# Side-chain substitutions in a minibinder against a ketosteroid isomerase-like protein

The target was a ketosteroid isomerase-like protein from Povalibacter.

Target sequence: MTQSCSAAEVTAVVSGLEGHQDFLLAAQSFYAQDIVWVAPARGIRVVGREAVIAHQQREAASMWNPEFTFLRRSNNERQIIDEFAVRFVCTGNTIDSAPVRNGDLVELKRLRILEVQSGRVVHETCIENWTVLETVE

Starting minibinder: MSESDDALEILKSAIDYVKDQLNQNYKHSSNPPDFAKKVARVLESIERLFDFLDIDEEERKEFEEKIIDVLKYAKKLLEEL

Folding the sequences together gives this model.
Amino acid sequence: MTQSCSAAEVTAVVSGLEGHQDFLLAAQSFYAQDIVWVAPARGIRVVGREAVIAHQQREAASMWNPEFTFLRRSNNERQIIDEFAVRFVCTGNTIDSAPVRNGDLVELKRLRILEVQSGRVVHETCIENWTVLETVE
Amino acid sequence: MSESDDALEILKSAIDYVKDQLNQNYKHSSNPPDFAKKVARVLESIERLFDFLDIDEEERKEFEEKIIDVLKYAKKLLEEL
């Protein structure tokens, strides 16, 4: 019976994020095959484990020197909600539909809402707050 | 109770994030229908949170009022666009 373990694995990964590859590896084991990932404020919807991981990989690749700060967590048998911030310099390609530019020092605050069914995450919603701390000319 | 406190703070953060995004989108939007869709999507996401959180009746009323306030604010912004 792995239901609680799956929720605990997601919780531990979010709490200890130090590199995007470790996060994406963990997500391969707890995402459902047909997971739906949404960032509602940016109008983004991605379906499928591989596609969702690839999407998050592209976003992480635009984050230079990311610094994660865990803020708070709420969870029960069906849902895990993590609030965290990541501070980074935006580099490379622009993150899709985000209000930031290459060179910006950005603080992204995110509520990551994970819906769990049968020990797997079937839906992830990201409620986001983007703040540009410094702009590079 | 401490888990309930974290859930309440999460909901307060969600409301604040939405208000900030409404303000940003209002100031820079030239497409009212797209703005309306984005607002609706975010509010639906908050309502999904509501269905799963373990909060008491008084806290539930507080968040229902805050969600209603966000809806009124969003409606006001859409009427101006």
């Amino acid at each position: 019976m792995t239901q609680s373990c799956s929720a605990a694995e997601v919780t531990a990964v979010v709490s200890g994020l130090e590199g995007h590859q470790d996060f994406l590896l963990a997500a391969q084991s707890f995402y459902a095959q047909d997971i739906v990932w949404v960032a509602p404020a940016r109008g983004i919807r991605v379906v499928g484990r591989e596609a969702v991981i690839a999407h998050q990989q592209r976003e992480a690749a635009s984050m230079w020197n990311p610094e994660f700060t865990f803020l708070r967590r709420s969870n029960n048998e069906r849902q895990i909600i993590d609030e965290f911030a990541v501070r980074f310099v935006c580099t490379g390609n622009t993150i899709d539909s985000a209000p930031v530019r290459n060179g910006d020092l950005v603080e992204l605050k995110r509520l990551r809402i994970l819906e769990v069914q049968s020990g797997r995450v079937v839906h992830e919603t990201c409620i986001e707050n983007w703040t540009v701390l410094e702009t590079v000319e | 109770m401490s888990e309930s406190d974290d859930a309440l703070e999460i909901l307060k953060s969600a409301i604040d994030y939405v208000k900030d995004q409404l303000n940003q989108n209002y100031k820079h939007s030239s497409n009212p229908p797209d703005f309306a869709k984005k607002v609706a999507r975010v509010l639906e996401s908050i309502e999904r949170l509501f269905d799963f959180l373990d909060i008491d009746e008084e806290e539930r009323k507080e968040f229902e009022e805050k969600i209603i306030d966000v809806l009124k604010y969003a409606k006001k912004l859409l009427e101006e666009l």

All structures and binding effects described here were predicted by computation, and none was measured.

## 1. S13T and Q24N

In the binder's first helix, S13 hydrogen-bonded to target E83, while Q24 grazed target P99 and W130. The variant outperformed the starting design in silico and became the running best. T13 hydrogen-bonded to R72 instead and rested against L111, whereas N24 had no stable partner. Threonine's added methyl may suit this partly nonpolar spot, although neither substitution was tested alone.

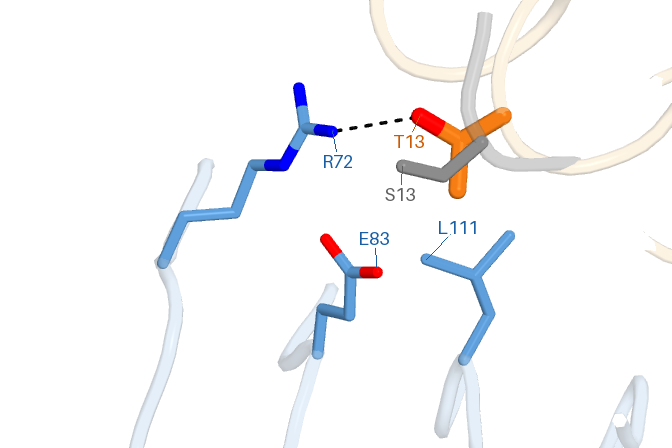
S13T near target R72, E83 and L111, with the old side chain gray, the new one orange and target residues blue. In every panel, a dashed line is a polar contact in that particular model; the description keeps to bonds found in a majority of the models.

## 2. Y26R and R41E

Binder Y26 only brushed target A41, while R41, in the second helix, met target G43 and P40, hydrogen-bonding to the latter's backbone. This pair underperformed the running best in silico. R26 found no lasting contact, E41 kept only its packing against P40, and binder Q21 left target N129 and W130. Glutamate cannot donate arginine's hydrogen bond, which may have contributed.

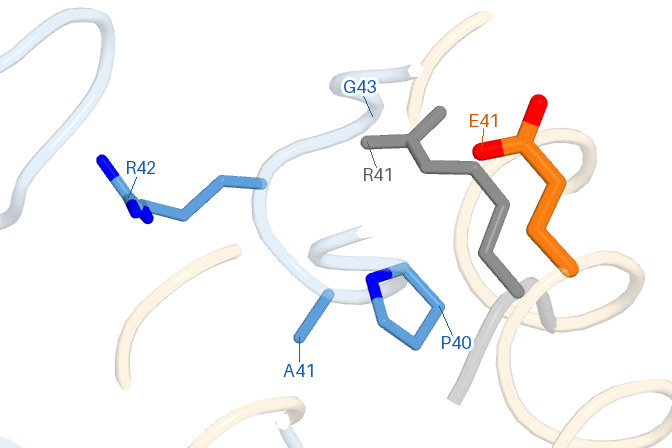
R41E with target P40, A41, R42 and G43.

## 3. T13W and Y26I

Binder T13 had bonded to target R72 and touched L111, and Y26 lay at the fringe of target A41. In silico, the variant underperformed the running best by a wide margin. No reliable binding arrangement emerged, so the cause remained uncertain, but an indole may be too large for a site that accommodated serine and threonine.

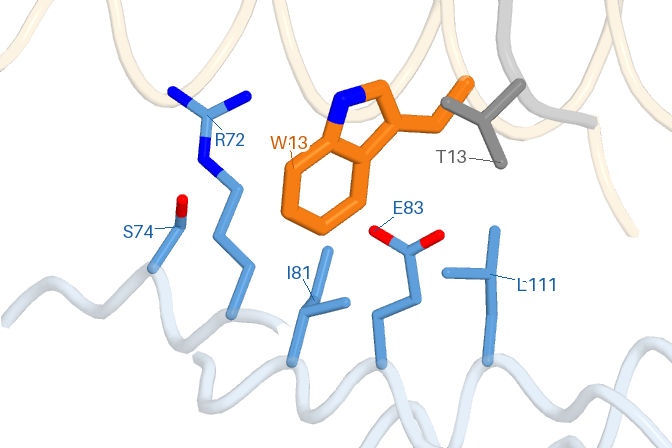
T13W with target R72, S74, I81, E83 and L111.

## 4. Q21F and K38E

Binder Q21 lay against target N129 and W130, hydrogen-bonding to N129 and the W130 backbone, while K38 skimmed target A41. The substitutions greatly underperformed the running best in silico. F21 contacted A41 instead, and E38 remained marginal. A phenyl ring cannot reproduce the amide's bonds, a plausible cost, though the charge reversal at 38 could also have mattered.

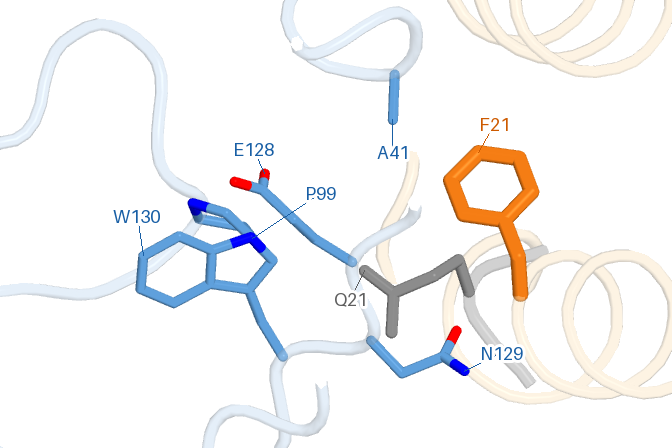
Q21F with target A41, P99, E128, N129 and W130.

## 5. E9D and F52S

Binder E9 made glancing contact with target R72, and F52 leaned on target Q79 and E115. The variant roughly matched the running best in silico and was not retained. D9 stayed peripheral, while S52 hydrogen-bonded to Q79. A polar contact may have compensated for the ring, suggesting that this site did not require an aromatic residue.

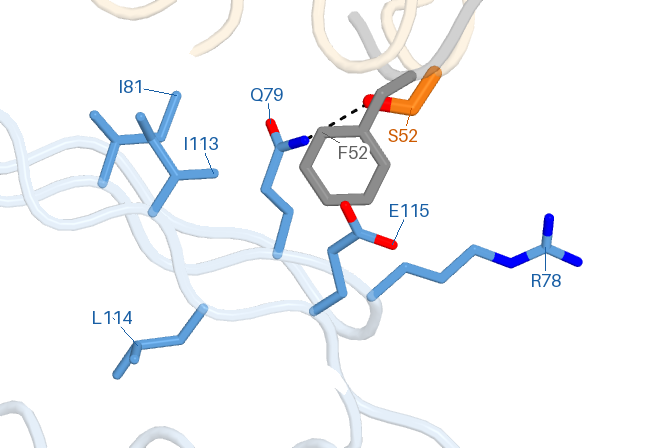
F52S with target R78, Q79, I81, I113, L114 and E115.

## 6. Y17Q and Y26F

Binder Y17 hydrogen-bonded to target E83 and lay across K109, R110, L111 and I127 through N129, whereas Y26 scarcely reached target A41. Against the running best, the pair underperformed in silico. Q17 only grazed K109 and N129, F26 had no consistent partner, and binder D20 and Q21 lost hydrogen bonds. Glutamine probably could not cover the strand surface as the ring had.

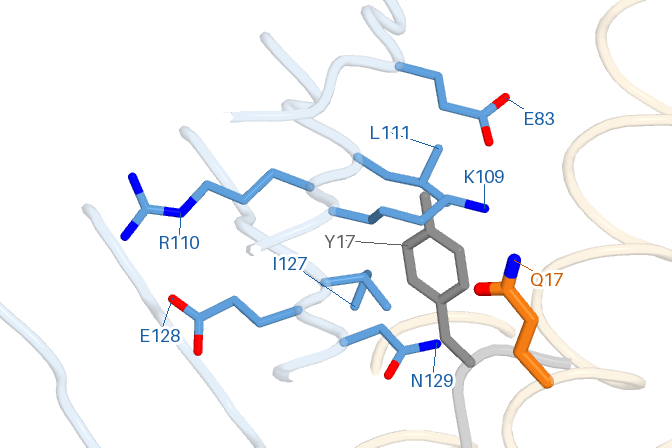
Y17Q with target E83, K109, R110, L111, I127, E128 and N129.

## 7. A14N and K38L

Binder A14 lightly touched target L111 and I127, as K38 did target A41. The variant fell far behind, underperforming the running best in silico. Its placement on the target could not be modelled with confidence. A larger, polar group may fit poorly beside these aliphatic residues, but the loss of charge at 38 was another possible cause.

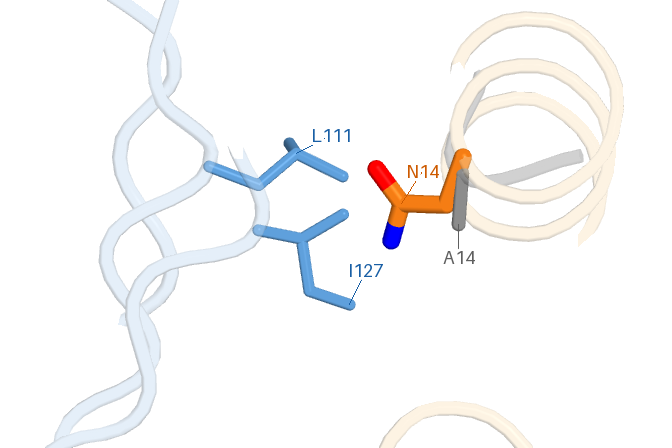
A14N with target L111 and I127, the variant superimposed on the earlier design's pose.

## 8. D20G and L49W

Binder D20 hydrogen-bonded to target N129, and L49, in the second helix, rested on target I113. Together the substitutions underperformed the running best in silico. W49 kept I113, added I81 and bonded to Q79, but G20 made no persistent contact and binder Q21 lost packing against N129 and W130. Those losses, with glycine's tendency to weaken helices, may have outweighed the additions.

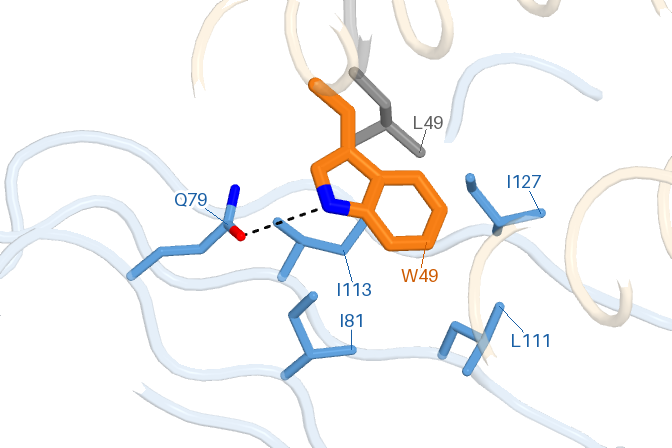
L49W with target Q79, I81, L111, I113 and I127.

## 9. A7M and K38R

Binder A7 had no regular contact with the target, and K38 just reached target A41. The variant outperformed the running best in silico, and both substitutions were carried forward. M7 extended over S74, N75, N76, Q79 and I81, with a backbone hydrogen bond to S74, while R38 brushed A41, R42 and S97. The long, flexible methionine plausibly filled unused surface, though its share of the gain was not isolated.

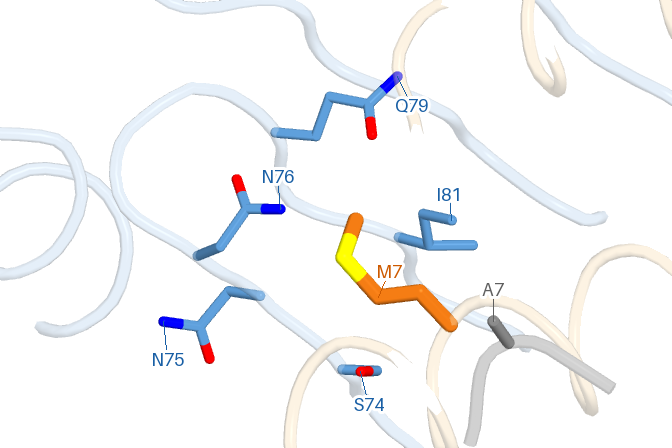
A7M with target S74, N75, N76, Q79 and I81.

## 10. Q21W and Y26W

Binder Q21 still hydrogen-bonded to target N129 and the W130 backbone, and Y26 remained in slight contact with target A41. In silico, the double tryptophan variant severely underperformed the running best. W21 settled against A41, W26 engaged nothing consistently, and binder N25 lost its bond to W130. The parallel with Q21F suggested that this strand edge preferred an amide to an aromatic ring.

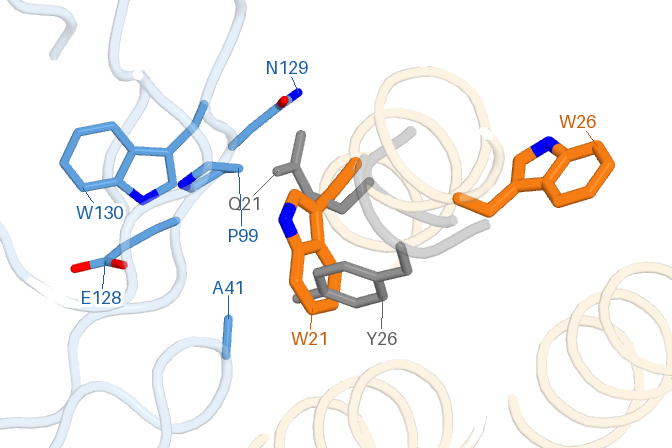
Q21W and Y26W with target A41, P99, E128, N129 and W130.

## 11. D6K and N25V

Binder D6 skimmed target S74, while N25 touched target P99 and bonded to the W130 backbone. This combination outperformed the running best in silico and replaced it. K6 merely grazed R73 and S74, and V25 grazed A41, so their own contacts did not explain the gain. A small repositioning may have helped, since binder E3 gained hydrogen bonds to S74 and the N75 backbone, and binder N24 reached P99.

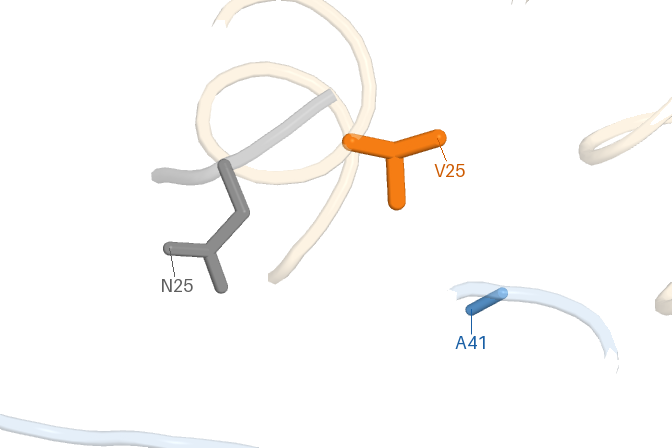
N25V with target A41, the old binder superimposed on the new pose.

## 12. R38F and R48A

By this stage binder R38 hydrogen-bonded to the backbone of target A41 and R42, and R48 formed a salt bridge with target E115. The variant underperformed the running best heavily in silico. F38 only brushed A41, A48 had no stable partner, and binder Q21 lost its bond to N129. Neither replacement could supply arginine's charge or hydrogen bonds, so either could have been responsible.

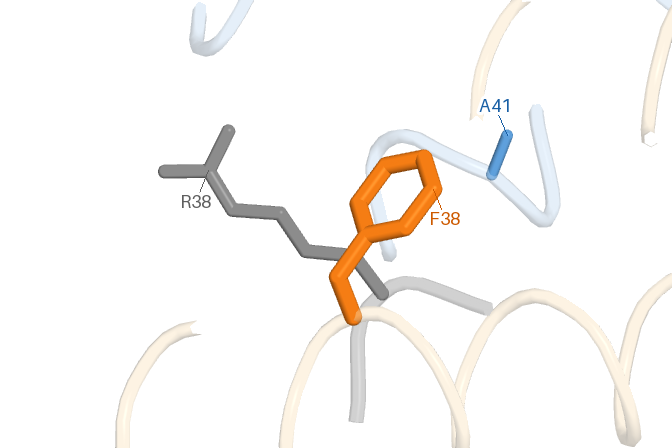
R38F with target A41, the old binder superimposed on the new pose.

## 13. I46E and L49I

In the binder's second helix, I46 sat against target I127 and L49 against target I81. A large drop followed, with the variant underperforming the running best in silico. E46 hardly reached I127, I49 contacted I113 instead, and binder Q21 disengaged from W130. A carboxylate beside this hydrophobic patch was the likelier liability, although the altered branching at 49 may have added to it.

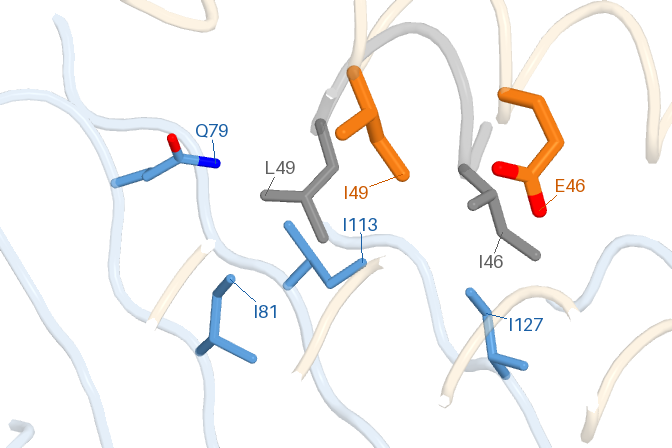
L49I and I46E with target Q79, I81, I113 and I127.

## 14. I10Q and F52M

Binder I10 nestled among target R72, S74, I81 and L111, while F52 lay against target R78 and Q79. In silico, the variant outperformed the running best, and both substitutions were kept. Q10 retained packing with R72 and I81 and hydrogen-bonded to S74, E83 and the backbone of S74 and I81. M52 touched R78 and Q79 only lightly. The amide may have satisfied polar groups that isoleucine could not, though the two effects were not separated.

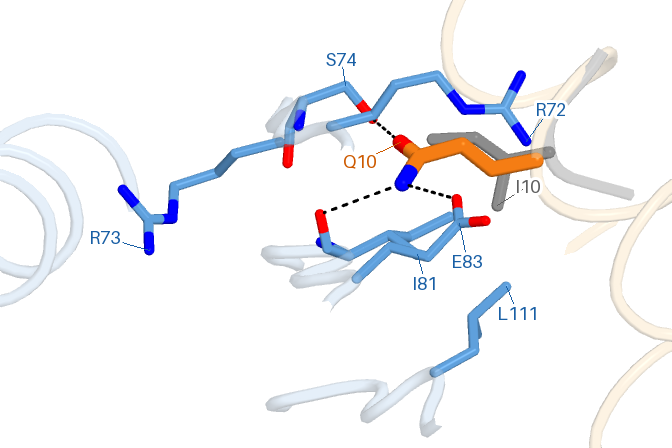
I10Q with target R72, R73, S74, I81, E83 and L111.

## 15. Y17F and K27R

Binder Y17 bonded to target E83 and covered K109, L111 and I127 through N129, while K27 made no sustained contact. The pair underperformed the running best in silico. F17 preserved the packing but lacked the E83 bond, and R27 remained unengaged, pointing to the missing hydroxyl as the probable cause.

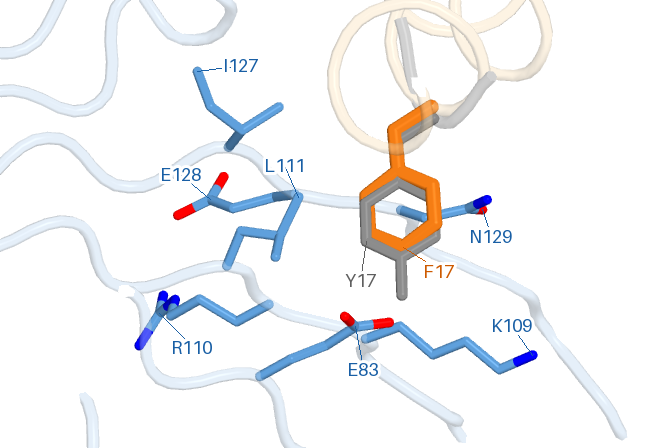
Y17F with target E83, K109, R110, L111, I127, E128 and N129.

## 16. Y17F and V42T

Binder Y17, hydrogen-bonded to target E83, was replaced alongside V42, which touched target P40 and I127. This variant also underperformed the running best in silico. T42 kept both contacts and added a bond to the A41 backbone, while F17 again packed without bonding to E83. Recurrence with a different partner substitution strengthened the case for the hydroxyl.

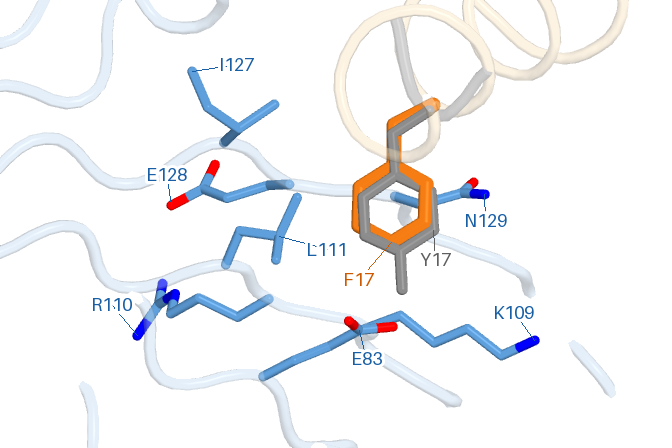
Y17F with target E83, K109, R110, L111, I127, E128 and N129.

## 17. E3Q and V18A

Binder E3 hydrogen-bonded to the backbone of target N75, and V18 grazed target I127. Relative to the running best, the variant underperformed in silico. Q3 kept the bond, but A18 lost touch with the target, and binder A14 and I46 lost packing against L111 and I127, respectively. Valine may have supported this hydrophobic cluster, although the charge removed at 3 could also have counted.

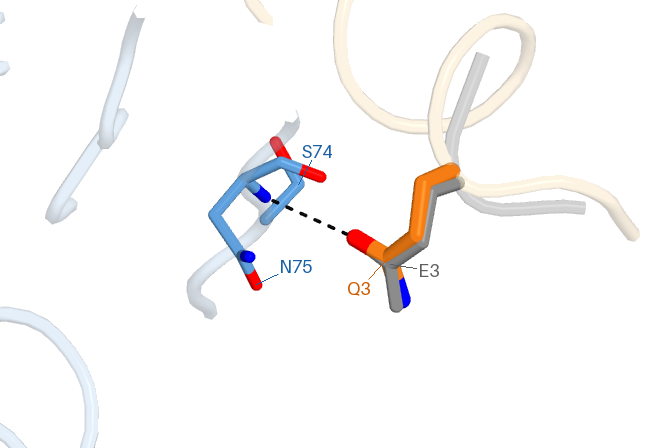
E3Q with target S74 and N75.

## Final design and target preferences

Variant 14 was the overall best, carrying D6K, A7M, I10Q, S13T, Q24N, N25V, K38R and F52M. It far outperformed the starting design in silico, with a confidently predicted interface.

Final sequence: MSESDKMLEQLKTAIDYVKDQLNNVYKHSSNPPDFAKRVARVLESIERLFDMLDIDEEERKEFEEKIIDVLKYAKKLLEEL

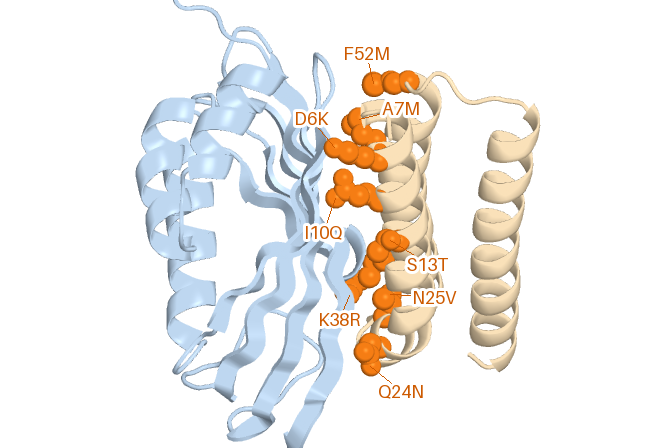
The final complex, with the target pale blue, the binder pale orange and side chains differing from the start shown as orange spheres.

Because substitutions came in pairs, preferences at single positions remained inferences. The predictions favored a first helix that combined packing with hydrogen bonds along the target's strands. This meant a long nonpolar residue at binder position 7 near target N75 and I81, glutamine at 10 for S74 and E83, and a small hydroxyl-bearing residue at 13 for R72. Tyrosine at 17 supplied both a ring over L111 and I127 and a hydroxyl for E83, while aspartate at 20 and glutamine at 21 engaged N129, the latter also W130.

The predictions also favored aliphatic residues at binder positions 14, 18, 42, 46 and 49, around target I81, L111, I113 and I127, and arginine at 38 beside the A41 backbone. Position 52 appeared tolerant. Changes to avoid, on this evidence, were bulk at 13, aromatics at 21, polar or charged groups at 14 and 46, removal of the hydroxyl at 17, and loss of positive charge at 38.